# Reshaping a nanobody against a DUF4352 domain

The target is a DUF4352 domain-containing protein from Candidatus Pacearchaeota: MVEEGVTKFGKNIKLVCDDVNFEASYSAGTISIANTGNVPIFRVSLQMTTGGNYQTKDITEFSGGSSWPTNGLNQGGTFSGTIDVGSAEKIIVSPILIGTSAKGKKTFICGGQYGQELAV

The starting binder is a 124-residue nanobody: QVQLVESGGGLVQAGGSLRLSCAASRRIFSRNPMAWFRQAPGKEREFVAKIGWVFGVATYGDSVKGRFTISRDNAEYLVYLQMDSLKPEDTAVYYCAAQKRSGYNVGPEDFAYWGQGTQVTVSS

Co-folded model of the target and the binder:
């Protein structure tokens, strides 16, 4: 049993990650993200990898990501923004969900298998 | 129940061209990235190309980049692989595949739906 108690749609938020479906692409300094499922995507996490090093940022930490929808990217929605990834060789895009815990709203990163790897 | 069907394989001379087709059911084709893989005798299944649903962005394996082109016809639920400048090492069974969820790695384990395969043989 997961101890954190973060839920969405009446179930543990990690299980909601199985229901997320999205398409992402990166080209010419622009990231594009489309919600092809029915779970709103509150934000996305970008892991930028160069050689043996990596850096992880929320999409809204980039100037081109500040226009991400405040309440998340809803079903059928698309986002496009200029993202400076520096010298990164790849990007892993992971959905960030928002759910409810005993102490209020809480985010959850759908990492690992739920991320999408993009070549730069 | 057969959900993906490849066609267009055959024998071709080195330097020649061939176009493969994959017919998919609407449910599997829509909203999913589509891909081609290939497998030569004694080798592991190798990623060839993938094309996205929404943005139509194509990605290619290093061994075919510049020679092969993946495309999709969303109205007819068809995926194509145009293979140009063919080499004997392109000889393989070619498989159409579809992903069913986010997390689009290009390993065979990341694809849920597979066709039966079509043989391509490139003679020298």

The site centres on the target's F22–S25 strand, with S32–A34, N21 and Q116 nearby. In the binder's CDR2 loop, W53, V54 and F55 make backbone hydrogen bonds to target E23, while CDR3 reaches N21 and Q116. Numbering runs sequentially along each chain, without an antibody scheme.

All structures and binding effects here are computed predictions and may be mistaken. Each step places substitutions in the template, the best binder so far, and compares the two.

## 1. What does F55Y/S102M do?

Binder F55 rests against target E23 and S32–A34, and S102 bonds to N21 through its backbone. The pair is predicted to be tolerated, without real gain, so the template stays. Y55 adds contact with A24 and S25 and a hydrogen bond to the I33 backbone, while M102 reaches E23 and Q116. Extra contacts alone need not improve a design.

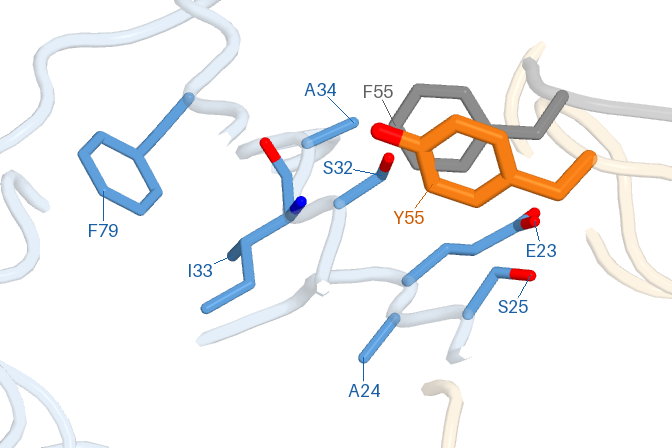
F55Y beside target E23–S25 and S32–A34, with the old side chain gray, the new one orange and target residues blue. Each close-up shows one of several predicted models, with close polar atoms joined by dashes; only those that persist from model to model count as bonds in the text.

## 2. How does R31N/V54N/Y104E fare?

Binder R31 grazes target N21 and T36, V54 lies against E23 and A34, and Y104 leans on Q116. This variant is less likely to bind, by the model, and is dropped. It cannot be placed reliably on the target. Trading valine and tyrosine for more polar residues may cost useful packing.

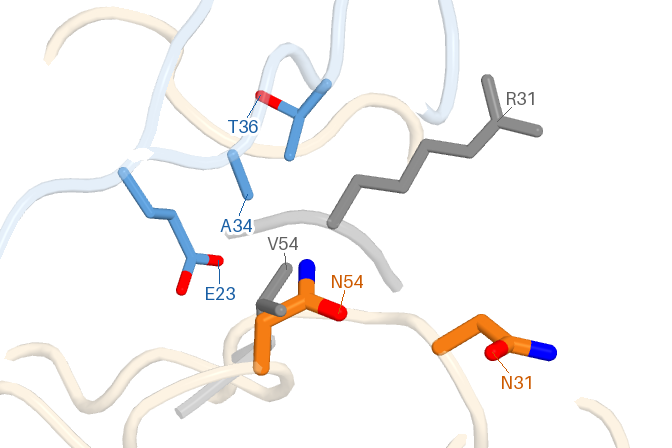
V54N and R31N near target E23, A34 and T36.

## 3. Does K100R/G107P matter?

In CDR3, K100 only brushes target N21, and G107 has no lasting contact. The substitutions are predicted to make little difference and are not kept. R100 preserves the positive charge and the faint touch, and P107 stays clear of the target.

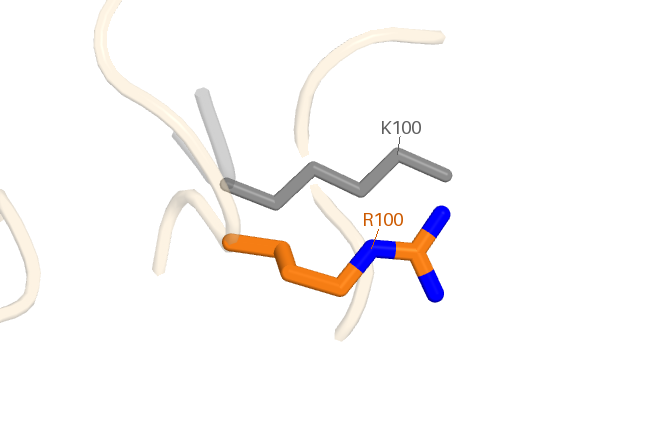
K100R, with no target residue close enough to draw.

## 4. What comes of P33Y/S102Q?

Binder P33 makes no regular contact, while S102 has its backbone bond to target N21. The combination is predicted to be advantageous and becomes the template. Y33 meets E23 and Q116, hydrogen bonding to Q116 and the A24 backbone, and Q102 settles against N21 and F22. Both longer side chains plausibly bridge gaps, though their shares cannot be separated.

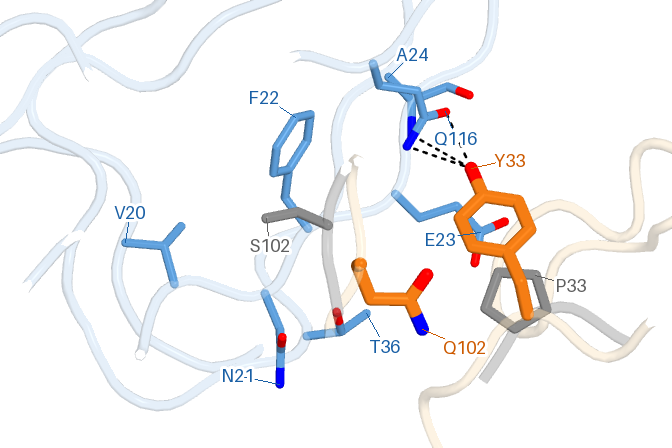
S102Q and P33Y among target V20–A24 and Q116.

## 5. And Y33R/F55S/Q102N?

Binder Y33 touches target E23, A24 and Q116, F55 spans E23, S25 and S32–A34, and Q102 meets N21 and F22. Replacing them is predicted to be severely damaging, and the template stands. No dependable complex emerges. Losing both aromatic rings probably removes too much packing, even though arginine could in principle pair with E23.

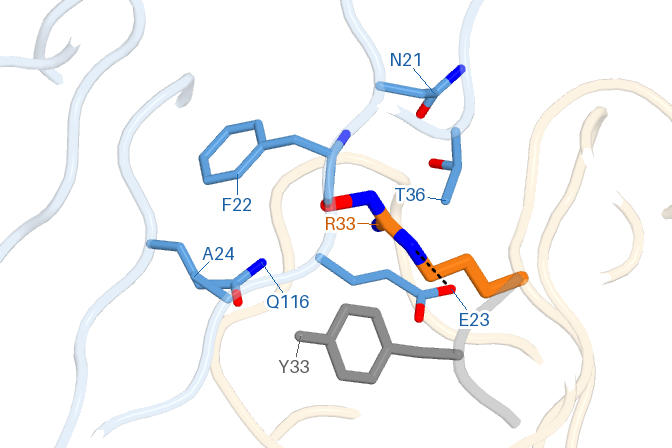
Y33R near target N21–A24 and Q116.

## 6. Where does Y104L/N105Y lead?

Binder Y104 now merely skims target Q113 and G115, and N105 is unengaged. By the model, the new pair is more likely to bind, and it is carried forward. L104 nestles against G112, Q113, G115 and E117, making backbone-to-backbone hydrogen bonds with Q113 and G115. Y105 covers G112 and Q113.

Leucine may let the two backbones approach more closely, since the target's glycines leave room. Elsewhere, binder G56 gains a backbone bond to E23, and Y33 exchanges its earlier hydrogen bonds for one to the F22 backbone.

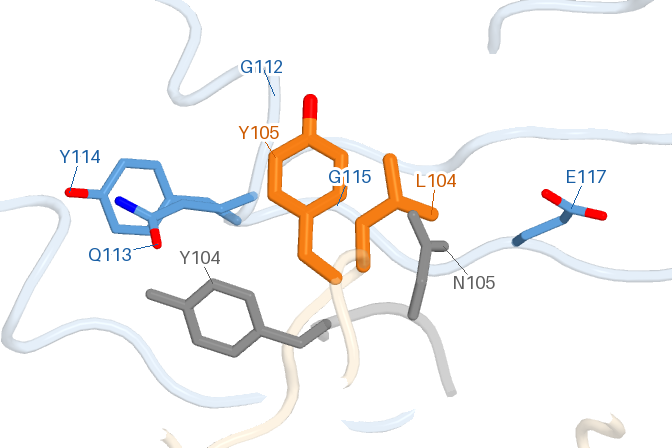
Y104L and N105Y beside target G112–G115 and E117.

## 7. What happens with W53E/G56W?

Both binder residues bond to target E23 through the backbone, and W53 also touches T36. The model makes this variant much less likely to bind, so it is set aside. E53 keeps its bond but puts a negative charge beside E23, and W56 loses contact. Repulsion and a crowded CDR2 turn are both plausible causes.

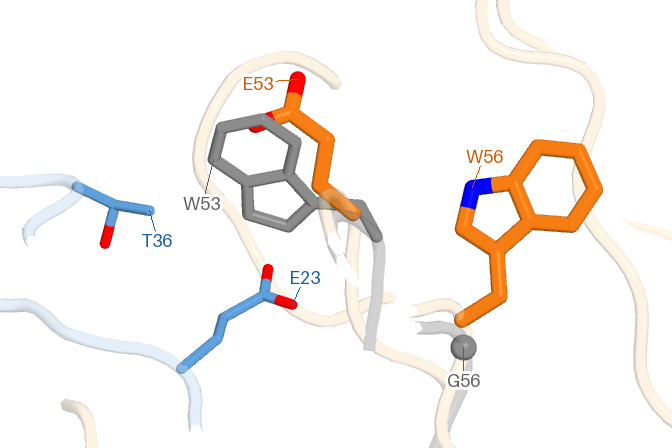
W53E and G56W near target E23 and T36.

## 8. What is the effect of A58T/Q99I?

Neither A58 nor Q99 of the binder holds on to the target. The pair is predicted to be damaging and is discarded. The new residues make no contact either, but G56 loses its bond to target E23 and Y33 swaps F22 for Q116. The effect is presumably indirect, perhaps through loop shape.

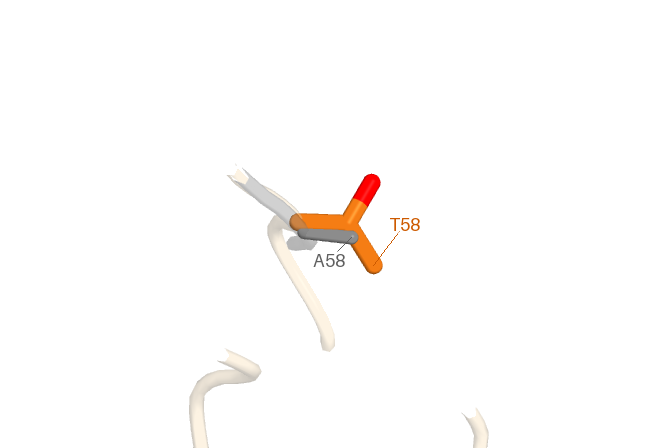
A58T, with the old binder laid onto the new pose and no target residue close enough to draw.

## 9. How about V57T/G107P/F111E?

Binder V57 touches target S25, whereas G107 and F111 lack stable contacts. Together, the substitutions are predicted to be advantageous, and all three enter the template. T57 hydrogen bonds to E23 through both backbone and side chain, and also to the A24 backbone. Binder R101 gains a salt bridge to D18, although CDR3 loses backbone bonds to N21 and Q113.

Threonine is about the size of valine but brings a hydroxyl, which suits this polar spot. P107 and E111 stay off the target, but an indirect contribution cannot be excluded.

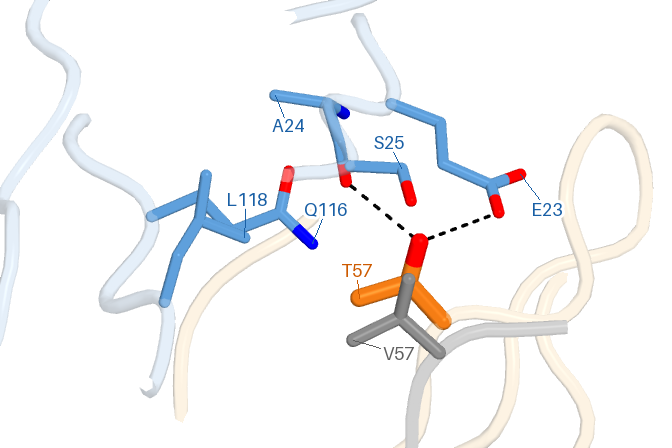
V57T beside target E23, A24 and S25.

## 10. What follows from G52R/V54F/G103S?

Binder G52 lightly touches target E23, V54 bonds to E23 and contacts A34, and G103 grazes Q113 and G115. The trio is predicted to be highly damaging and is not adopted. Its position on the target becomes uncertain. Every substitution adds bulk close to the interface, so crowding is a reasonable guess.

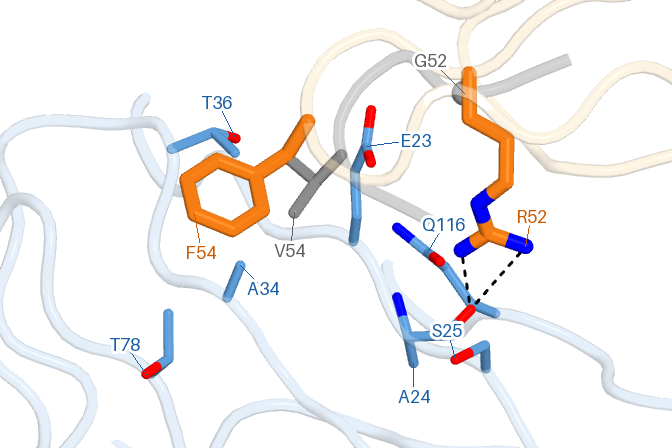
V54F and G52R near target E23–S25, A34 and T36.

## 11. What does N32P/A58T bring?

Binder N32 and A58 both lack persistent target contacts. This design is far less likely to bind, by the model, and the template remains. No trustworthy arrangement is found. Proline restricts the backbone and removes an amide hydrogen, which could disturb neighbouring Y33.

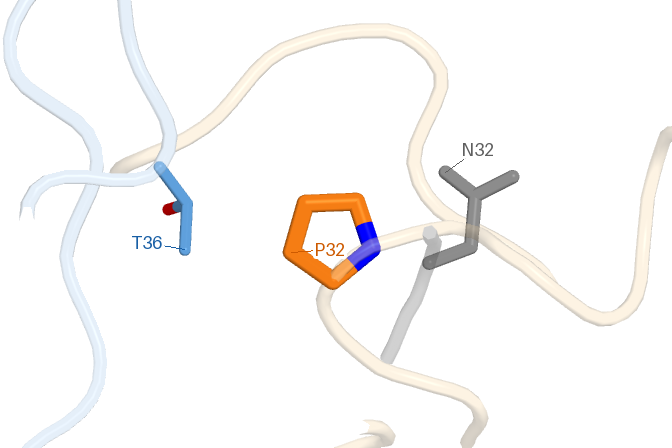
N32P near target T36, with the variant laid onto the earlier design's pose.

## 12. And I28T/N32P?

Like N32, binder I28 sits in CDR1 without engaging the target. The prediction is that this pair is very damaging, so it too is dropped. Again the binder finds no convincing placement. N32P is common to both steps, making it the leading suspect, though it is never tested alone.

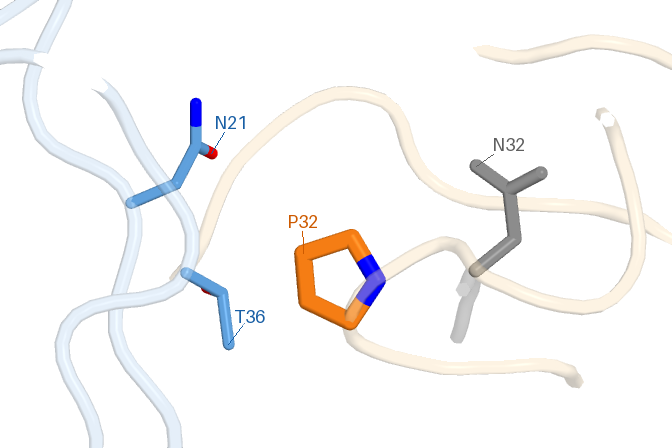
N32P near target N21 and T36.

## 13. How does F29L/A58T compare?

Binder F29, like A58, has no sustained contact. These substitutions are predicted to be tolerated, leaving the template unchanged. The binder shifts, L29 brushes target N21, and N32 gains hydrogen bonds to N21 and F22, while Y33, W53 and F55 each give up some contact. Threonine can evidently be accommodated at 58, which points toward Q99I in step 8 and N32P in step 11.

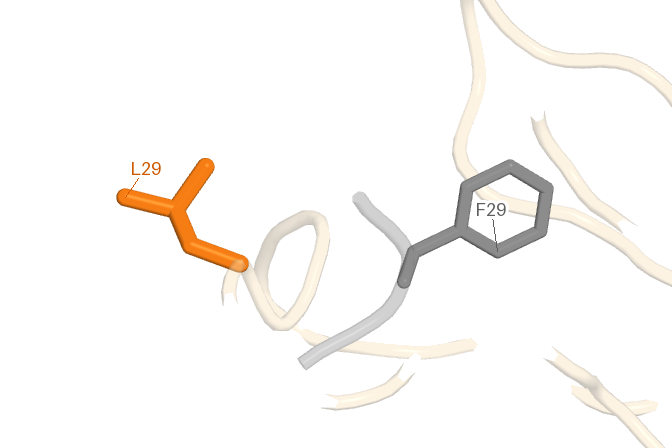
F29L, with the old binder laid onto the new pose and no target residue close enough to draw.

## 14. What results from Y33D/F55Y?

Binder Y33 bonds to the target's F22 backbone and lies against E23, while F55 covers E23–S25 and S32–A34. A strongly damaging effect is predicted, and the variant is rejected. It yields no reliable complex. Since F55Y was tolerated in step 1, Y33D is the likelier cause: it removes a ring and brings a negative charge toward E23.

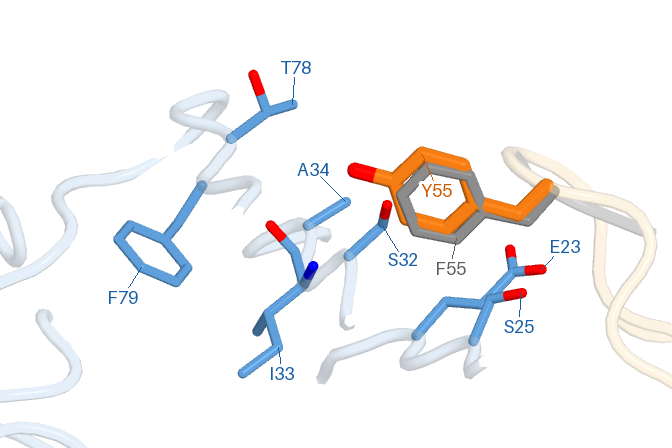
F55Y beside target E23, S25 and S32–A34.

## 15. What about R101N/G103E?

Binder R101 forms a salt bridge with target D18 and bonds to its backbone, while G103 skims Q113 and G115. By the model, binding becomes much less likely, so the template holds. N101 loses D18, E103 gains nothing, and the binder shifts, breaking the G56 and T57 backbone bonds to E23. A more negative CDR3 probably suits this acidic site poorly, and glycine's flexibility may be missed.

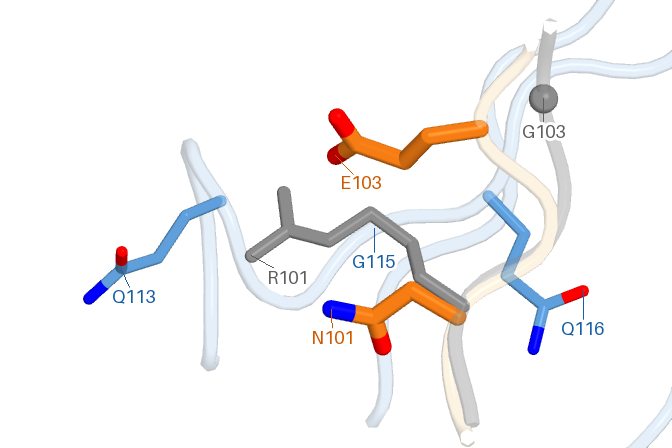
R101N and G103E near target Q113, G115 and Q116, with the old binder laid onto the new pose.

## 16. What does G52L/G103R change?

Binder G52 sits at the fringe of target E23, and G103 at that of Q113 and G115. The pair is predicted to be severely damaging and is left out. L52 presses against E23, and R103 gains a salt bridge to D18 and a hydrogen bond to Q113. However, the binder moves, and G56 and T57 lose their backbone bonds to E23. The added bulk seems to cost more than the new contacts repay.

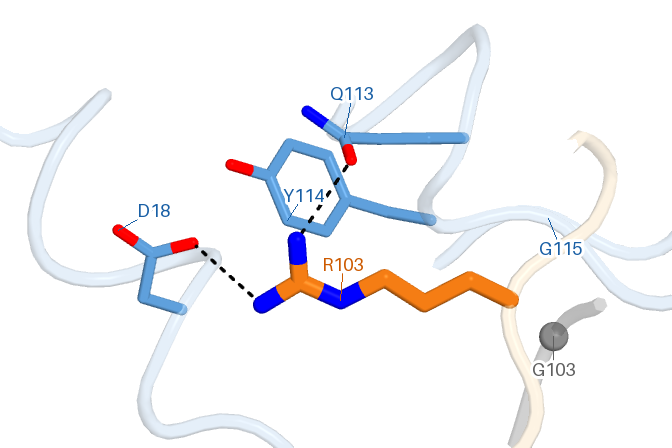
G103R near target D18 and Q113–G115.

## What this target wants

The best design comes from step 9 and carries P33Y/V57T/S102Q/Y104L/N105Y/G107P/F111E: QVQLVESGGGLVQAGGSLRLSCAASRRIFSRNYMAWFRQAPGKEREFVAKIGWVFGTATYGDSVKGRFTISRDNAEYLVYLQMDSLKPEDTAVYYCAAQKRQGLYVPPEDEAYWGQGTQVTVSS

It is predicted to be far more likely to bind than the start, with moderate confidence in the interface.

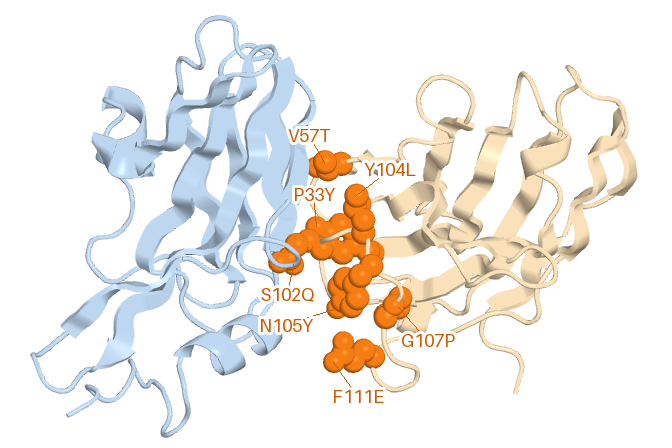
The final complex, with the target pale blue, the binder pale orange and side chains that differ from the start as orange spheres.

The predictions favor a CDR2 whose backbone, from W53 to T57, wraps target E23. That goes with tryptophan at 53, compact valine at 54, an aromatic ring at 55 over S32–A34, glycine at 56 and threonine's hydroxyl at 57.

Around this core they favor binder Y33 and Q102 bonding to the target's F22 backbone, and positive side chains facing acids: R101 with D18, and framework K65 with E117. L104 and Y105 improve the prediction as a pair, although neither is among the final design's main contacts.

The predictions disfavor acidic residues near E23, loss of the rings at 33 and 55, proline at 32, and larger residues in place of the binder's glycines at 52, 56 and 103. Each of these warnings is an inference from substitutions made in combination.